# Nanobody mutations against a helical face of an integrase family protein

The binder, a nanobody, covered a mostly helical surface of an integrase family protein from Pseudomonadota. One helix ran from a cluster of charged side chains into a hydrophobic stretch, with loops nearby. All structures and outcomes here were computed, with no measured affinities behind them.

Target: MLTDTAIKALKAQKKLYKVSDRDGMYVVVQPSGAIVFRYDYRLNGRRETLTLGRYGPDGLSLARAREKLIDAKRAISEGRSPAQEKQHDKRRLKEAKRFGEFGEKWFQESRMADSTRAMRRSIYERDILPTFRNRLLTEITPDDLRMMCGKVKDRGAPATAVHVRDIVKLIFAFAILYGEKVANPADEVGPASIATFVPKDRSLSPAEMAPRSP

Starting binder: QVQLVESGGGLVQAGGSLRLSCAASGSIFSNSLMGWYRQAPGKERELVAAIVSDGLTLYADSVKGRFTISRDNAKNTVYLQMNSLKPEDTAVYYCNFIRNYRRRGTQYIDSYWGKGTPVTVSS

The two are predicted to dock like this:
């Protein structure tokens, strides 16, 4: 079992080497002199390695590394991969982006009929972007979406309000699938809660008009 | 705990079809997001298709018109129908399930991955 004093005394060598702590955690001393906390585990029949962080004043203390190990073991017991979750978090931090950036990428990369794309682009630019363009994904709440849909409904466009909700849902799903660790605010805003009845003059919903591949 | 079991992979000739299945064990929320990713040797894992809880779908441009994702909420199962397969579709295909839930007012997002099912498309 390591102490802070023992870790501070570790010297870099030509090859990296490992020193065990407890409960399966160890440190790796790299040739550069960097000291990194790691934990090896099995999940779903595969071996994985979690890097908990770098030892030092700009990184982790030994005590804090041990706390992170407890959280990692809890995730594993629940069937979750802490290594894969860390990879998704790291991508998110590097690519911390605003809603408008993901909206543009979604329109560029998603397949839809030209008429569906034009309809959705118009709603997006009119009803969604003025409020959401520069918001971080983590800052957009279900209540923000309800308020947006409510304004569209109150101007007499309840079918458009459902399209607003559906567009926001798809943009957030796109971001989540590409590694953003955020809640989708539309998950708590049902289409029926927006519309008062099925419109006889139907604006096509994404489910009804989007040509799906194939 | 949630466990994911993929099936339906294998060897197929170019132009052929396969249907992948992924069954999730354990509890599921109606607002779950399910999808398929793939990873070819030497490449990064990439999104193939996803389906949100109310049936809206997303597809990568590379699989447009050839792949169809669907879900059976009663069985907690997601399917990927792969038609007109090409050698470029050769990869290990991974099922992903994202559970979104609240506990004591806090939002949690948990991501679960299957072990993968290999698909080989011979030319």
């Amino acid at each position: 079992m390591l102490t802070d004093t023992a870790i501070k005394a570790l010297k870099a060598q030509k090859k990296l080497y490992k020193v065990s702590d407890r409960d399966g955690m160890y440190v790796v001393v790299q040739p550069s002199g960097a000291i990194v906390f790691r934990y090896d585990y099995r999940l779903n029949g595969r071996r994985e390695t979690l890097t908990l962080g770098r030892y030092g004043p700009d990184g982790l203390s030994l005590a804090r590394a041990r706390e992170k190990l407890i959280d990692a073991k809890r995730a594993i017991s629940e069937g979750r991969s802490p290594a894969q979750e860390k990879q998704h978090d790291k991508r998110r931090l590097k690519e911390a982006k605003r809603f408008g950036e993901f909206g543009e990428k979604w329109f560029q990369e998603s397949r839809m009929a030209d008429s569906t794309r034009a309809m959705r682009r118009s709603i997006y630019e009119r009803d969604i972007l003025p409020t959401f363009r520069n918001r971080l994904l983590t800052e957009i709440t279900p209540d923000d979406l309800r308020m947006m849909c409510g304004k569209v409904k109150d101007r007499g466009a309840p079918a458009t309000a459902v399209h607003v909700r559906d567009i926001v849902k798809l943009i957030f799903a796109f971001a989540i699938l590409y590694g953003e660790k955020v809640a989708n605010p539309a998950d708590e805003v049902g289409p029926a809660s927006i519309a008062t009845f099925v419109p006889k003059d139907r604006s096509l919903s994404p489910a009804e008009m989007a040509p799906r591949s194939p | 705990q949630v466990q994911l079991v993929e099936s339906g992979g294998g060897l197929v000739q170019a132009g052929g079809s396969l249907r992948l299945s992924c069954a999730a064990s354990g509890s599921i929320f109606s607002n779950s997001l399910m999808g398929w990713y793939r990873q070819a040797p030497g490449k990064e894992r990439e999104l193939v298709a996803a389906i949100v809880s109310d049936g809206l779908t997303l597809y990568a441009d590379s699989v447009k018109g050839r792949f169809t994702i669907s879900r059976d909420n009663a069985k907690n199962t997601v399917y990927l129908q792969m038609n007109s397969l090409k050698p470029e579709d050769t990869a290990v295909y991974y099922c992903n399930f994202i559970r979104n839930y609240r506990r004591r007012g806090t939002q949690y997002i948990d991501s679960y991955w299957g072990k993968g099912t290999p698909v080989t498309v011979s030319s």

Numbering ran sequentially along each chain, without an antibody scheme. Every mutation was in the binder, and each variant was built from and compared with the best design so far.

## The central helix

With asparagine in place of Leu33, the nanobody was predicted to be an inferior binder. This CDR1 leucine had rested against target Ile176 and Leu177, and the variant could not be placed reliably. A polar amide was probably a poor partner for those hydrophobic side chains.

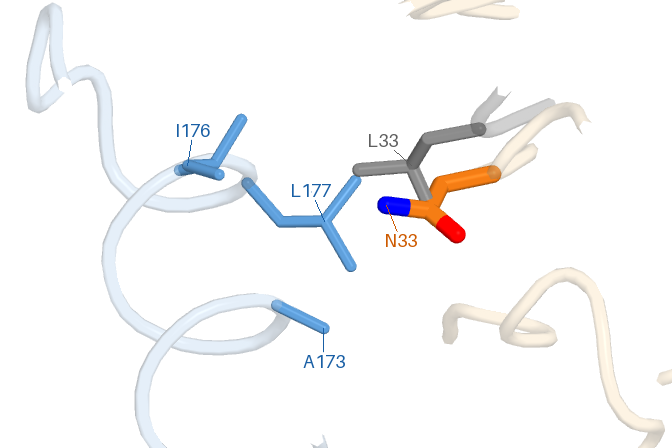
Asparagine (orange) in place of Leu33 (gray), with target Ala173, Ile176 and Leu177 (blue). Throughout, dashed lines are the polar contacts of just the one model drawn; the discussion ignores those that don't recur across predictions.

Owing to methionine in place of Leu58, the modelled complex strengthened, and the mutation was kept. The CDR2 leucine had touched target Leu170 and Ala173. Methionine retained both and added target Phe174 as the pose shifted, suggesting that its longer, flexible chain reached further across the hydrophobic patch.

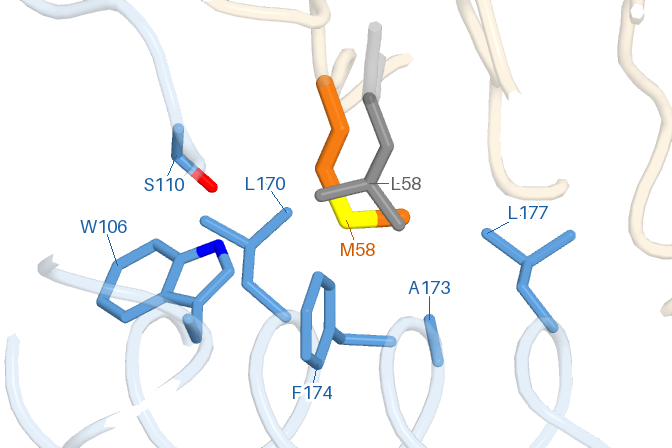
Methionine in place of Leu58, with target Leu170, Ala173 and Phe174.

With phenylalanine in place of Val52 and glutamine in place of Asp54, the binder was expected to grip far worse. Both original residues had lain against target Lys169, and the aspartate had formed salt bridges with it and target Arg165. No dependable pose emerged, and added bulk, lost charge or both could have been responsible.

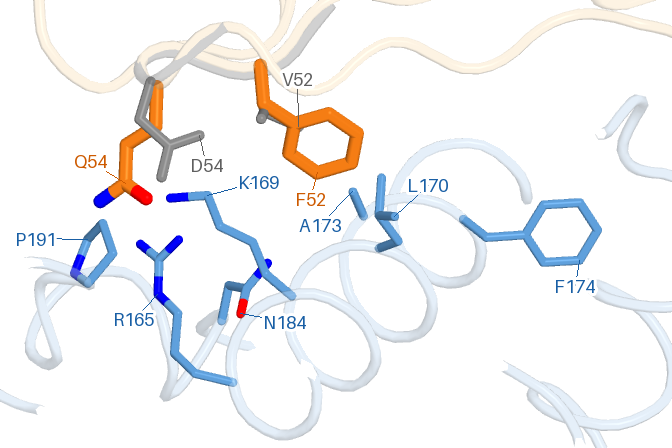
Phenylalanine in place of Val52 and glutamine in place of Asp54, with target Arg165 and Lys169.

Under asparagine in place of Leu33 and glycine in place of Gln107, predicted binding was impaired. Leu33 had by now covered target Ala173, Ile176 and Leu177, whereas asparagine only grazed target Asp187. Glycine kept little of the glutamine's contact with target Ala183. Binder Tyr59 and Asp61 also lost backbone hydrogen bonds to target Arg111 and Glu109, and new contacts from binder Lys64 and Arg102 apparently did not compensate.

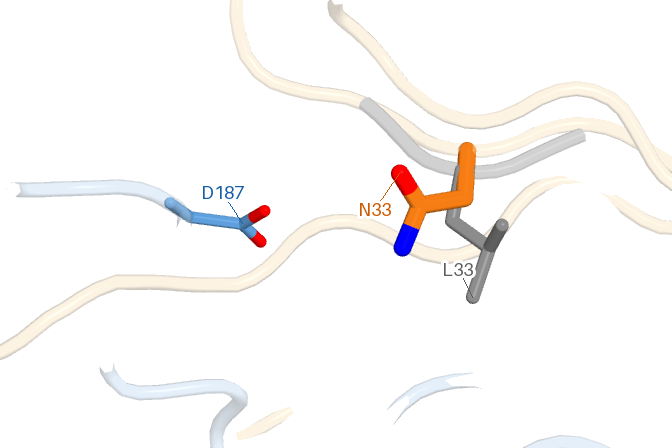
Asparagine in place of Leu33, with target Asp187.

The computed effect of isoleucine in place of Leu56 was strongly negative. Leucine had fitted against target Asp166 and Leu170, and the variant had no reliable pose. Since isoleucine is the same size but branches nearer the backbone, shape seemed to matter here.

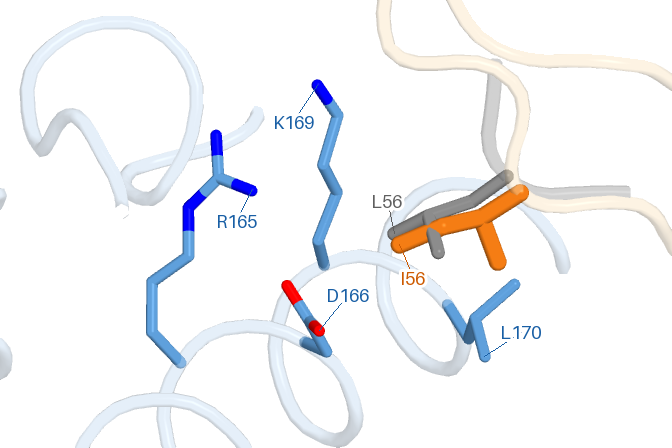
Isoleucine in place of Leu56, with target Asp166 and Leu170.

A variant with glycine in place of Leu56 was set against the best design so far, and its predicted binding was far inferior. Its position on the target was uncertain. Removing the side chain presumably left target Asp166 and Leu170 uncovered and may have loosened CDR2.

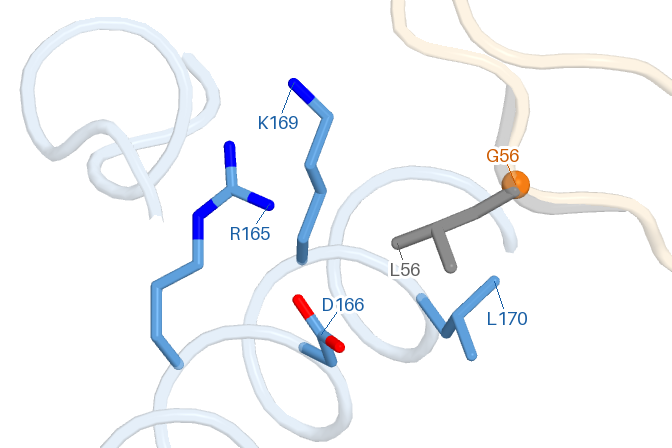
Glycine in place of Leu56, with target Asp166 and Leu170.

## The flanking loops and the helix edge

With lysine in place of Tyr59 and threonine in place of Ile109, the nanobody was predicted to be a superior binder, and both mutations were carried forward. Lysine preserved the hydrogen bond to target Arg111, which joined backbone to backbone. Threonine gave up the isoleucine's contact with target Val182 and just brushed target Lys181, while binder Gln107 gained contact with that valine and a hydrogen bond to the backbone of target Ala183. CDR3 may have settled better, but neither mutation could be credited alone.

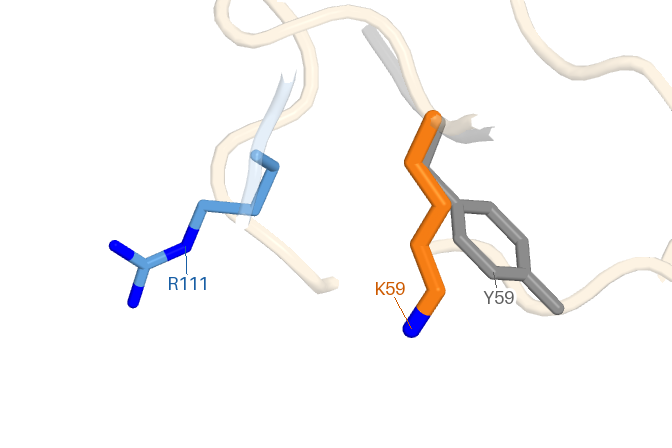
Lysine in place of Tyr59, with target Arg111.

Threonine in place of Val52 strengthened the modelled complex and was retained. Like valine, it lay against target Lys169, which binder Leu56 now touched too. Threonine has nearly the shape of valine, and its hydroxyl plausibly suited the charged surroundings better.

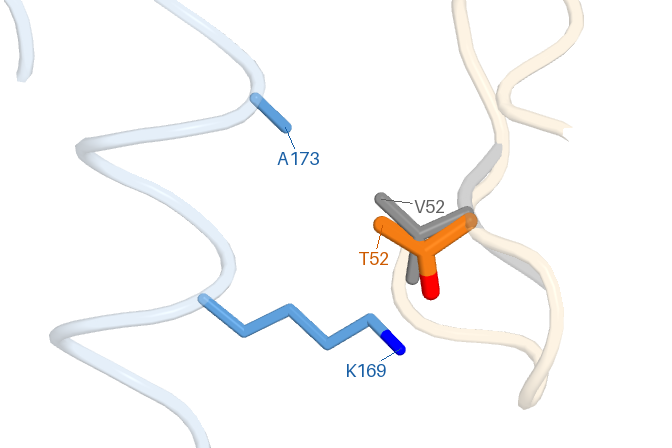
Threonine in place of Val52, with target Lys169 and Ala173.

With glycine in place of Tyr108, the expected grip was about the same, so the tyrosine stayed. It had made no lasting target contact, and glycine only skimmed target Lys181 and Val182. Binder Asn100 traded its hydrogen bond to target Val182 for others to target Asn184 and Asp187, and binder Gln107 gained one to target Thr138, without evident benefit.

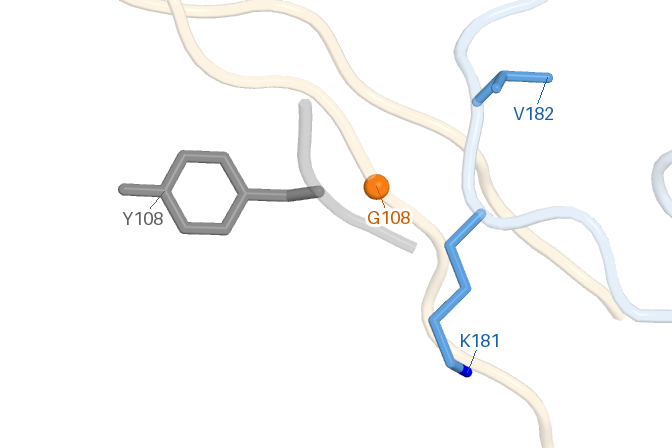
Glycine in place of Tyr108, with target Lys181 and Val182.

## CDR2 and CDR3 along the helix

When isoleucine in place of Leu56 was tried on the updated design, predicted binding was severely impaired. Leucine had been touching target Asp166, Lys169 and Leu170, and its isomer again gave no trustworthy pose. This reinforced the inference that hydrophobicity alone was not enough here.

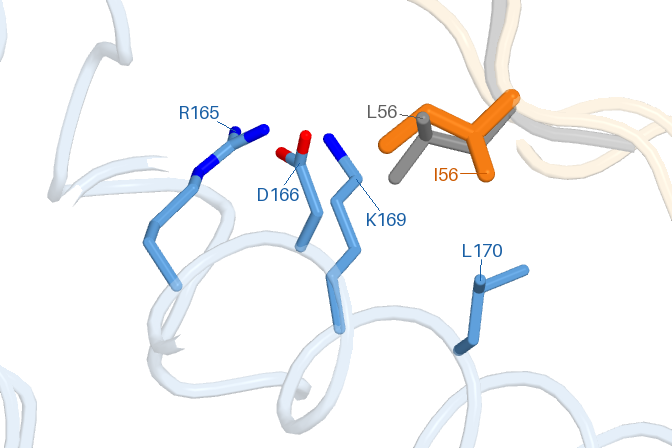
Isoleucine in place of Leu56, with target Asp166, Lys169 and Leu170.

The effect of phenylalanine in place of Leu56 and glycine in place of Lys59 on computed binding was strongly negative. The ring reached target Asp166 and Leu170 but not Lys169, and binder Met58 lost its contact with target Leu170. Glycine dropped the lysine's light contact with the target loop from Glu109 to Arg111. The ring may have crowded Met58, though a looser backbone at position 59 could also have contributed.

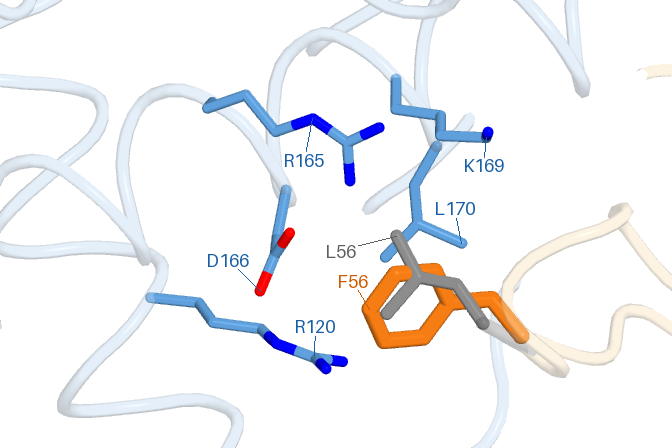
Phenylalanine in place of Leu56, with target Asp166, Lys169 and Leu170.

Compared with the best design so far, a variant with lysine in place of Ser53 and phenylalanine in place of Asn100 had far inferior predicted binding. The serine's hydrogen bond to target Lys169 disappeared. Phenylalanine still touched target Ile176 but lost the asparagine's contacts with target Val182 and Ala183, including a hydrogen bond to the valine's backbone. Either ring bulk or positive charge near the target lysine might have outweighed a new salt bridge from binder Arg102 to target Glu188.

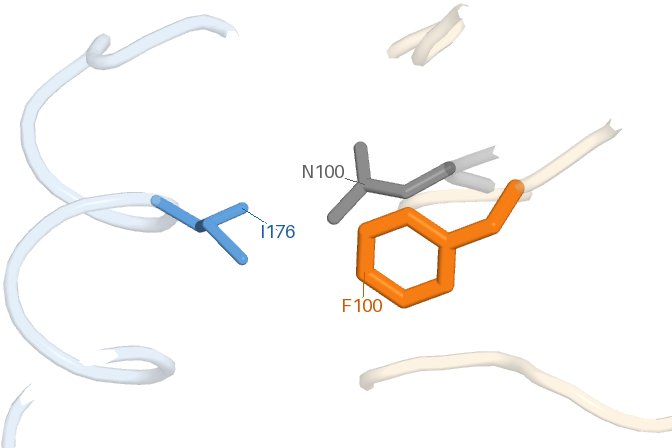
Phenylalanine in place of Asn100, with target Ile176.

With methionine in place of Asn100 and leucine in place of Tyr101, the nanobody was predicted to be an equivalent binder, and neither was adopted. Methionine kept the contacts with target Ile176, Val182 and Ala183 without the hydrogen bond, suggesting that the bond was dispensable. Position 101 lost only a faint contact with target Ala183.

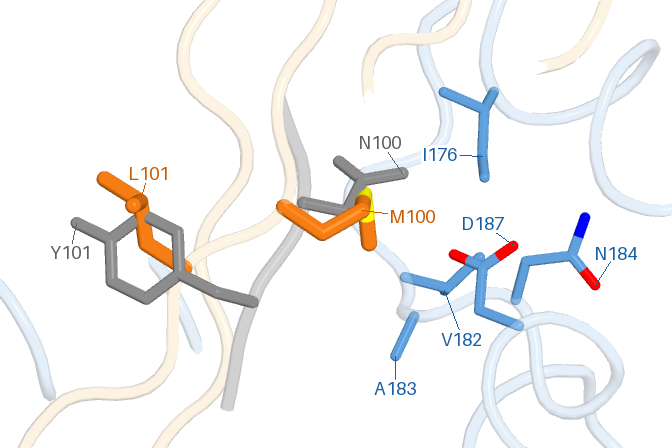
Methionine in place of Asn100 and leucine in place of Tyr101, with target Ile176, Val182 and Ala183.

Owing to histidine in place of Asp54 and valine in place of Thr109, the modelled complex weakened greatly. No reliable pose remained. Histidine could not supply the negative charge that had paired with target Arg165 and Lys169, which was a likely cause. However, the threonine had touched target Lys181, and the two effects were not separated.

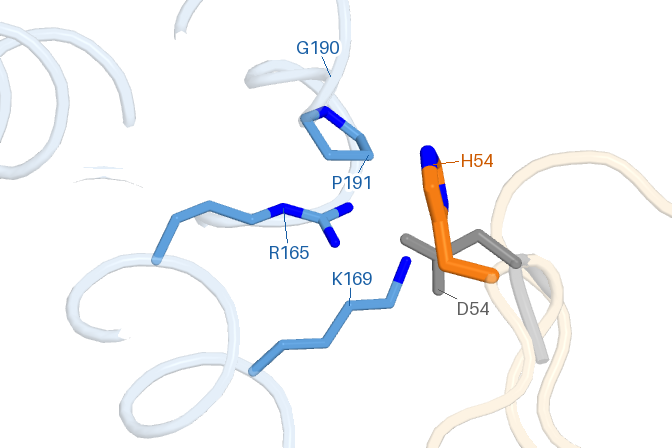
Histidine in place of Asp54, with target Arg165 and Lys169.

## CDR1 and the rim

With phenylalanine in place of Leu33, the binder was expected to grip far worse. The ring met target Ala173 and Ile176 but lost Leu177, and binder Ser53 lost its hydrogen bond to target Lys169. Together with the asparagine result, this suggested a site that required both hydrophobicity and a leucine-like shape.

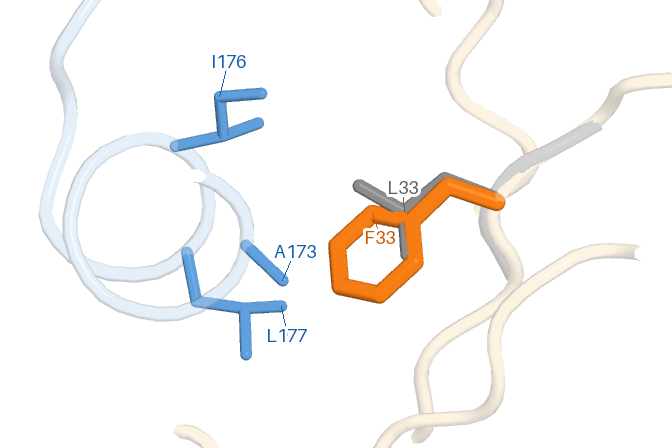
Phenylalanine in place of Leu33, with target Ala173, Ile176 and Leu177.

Under tyrosine in place of Ser53, predicted binding was preserved, and the serine was left in place. Tyrosine made no persistent target contact and gave up the hydrogen bond to target Lys169, while binder Asn31 gained contact with target Asp187. The lost bond therefore appeared nonessential.

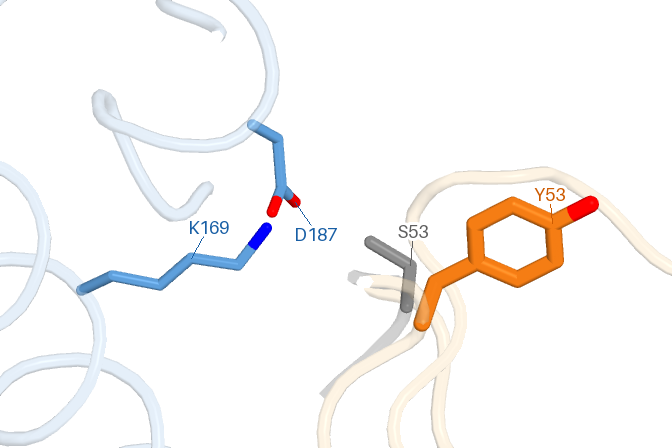
Tyrosine in place of Ser53, with target Lys169 and Asp187.

The computed effect of isoleucine in place of Met34 and serine in place of Thr109 was positive, and both were kept. Position 34 had no stable target contact before or after, serine lay against target Lys181 as threonine had, and binder Asn100 lost contact with target Ile176. These contacts did not explain the gain.

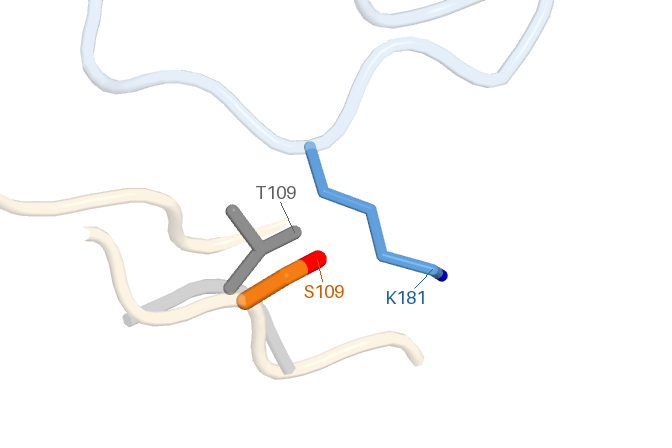
Serine in place of Thr109, with target Lys181.

A variant with arginine in place of Lys59 was indistinguishable in predicted binding from the best design so far, so lysine remained. Both made the same backbone hydrogen bond with target Arg111, consistent with a contact that used neither side chain.

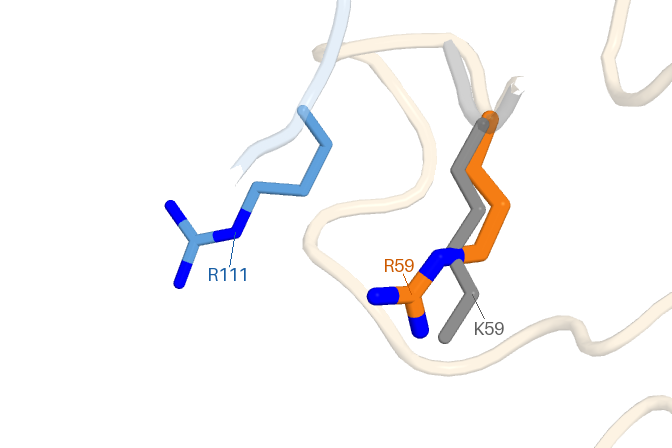
Arginine in place of Lys59, with target Arg111.

## The whole interface

The best design overall carried Ile34, Thr52, Met58, Lys59 and Ser109. It had a confidently modelled interface and was predicted to bind far better than the starting nanobody.

Final binder: QVQLVESGGGLVQAGGSLRLSCAASGSIFSNSLIGWYRQAPGKERELVAAITSDGLTMKADSVKGRFTISRDNAKNTVYLQMNSLKPEDTAVYYCNFIRNYRRRGTQYSDSYWGKGTPVTVSS

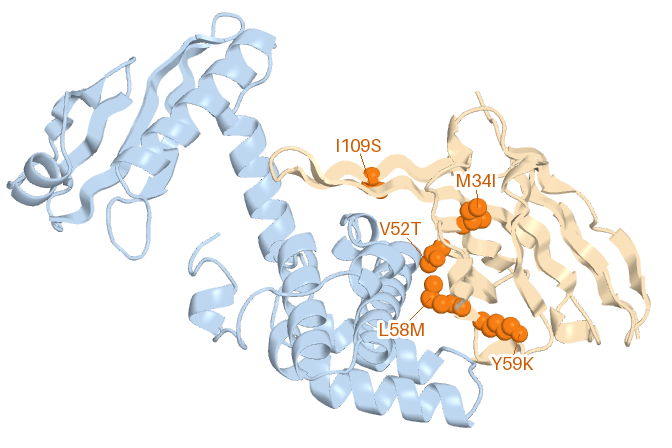
The final complex, with the target in pale blue, the binder in pale orange and side chains that differ from the start as orange spheres.

The predictions favored closely fitting, nonaromatic hydrophobic side chains along the target helix: binder Leu33 over target Ala173, Ile176 and Leu177, binder Leu56 against target Asp166, Lys169 and Leu170, and binder Met58 reaching target Phe174. At the charged end, they favored a small polar threonine at binder position 52 and keeping binder Asp54 opposite target Arg165 and Lys169, although that aspartate was only replaced alongside other mutations.

At the rim, the models allowed more freedom. Binder position 59 bonded through its backbone, positions 53, 100, 101 and 108 each tolerated a substitution, and small polar residues at 109 appeared in two favorable pairs. The changes the predictions argued against were a polar or aromatic residue at binder position 33, altered branching or size at 56, and combinations that removed the negative charge at 54.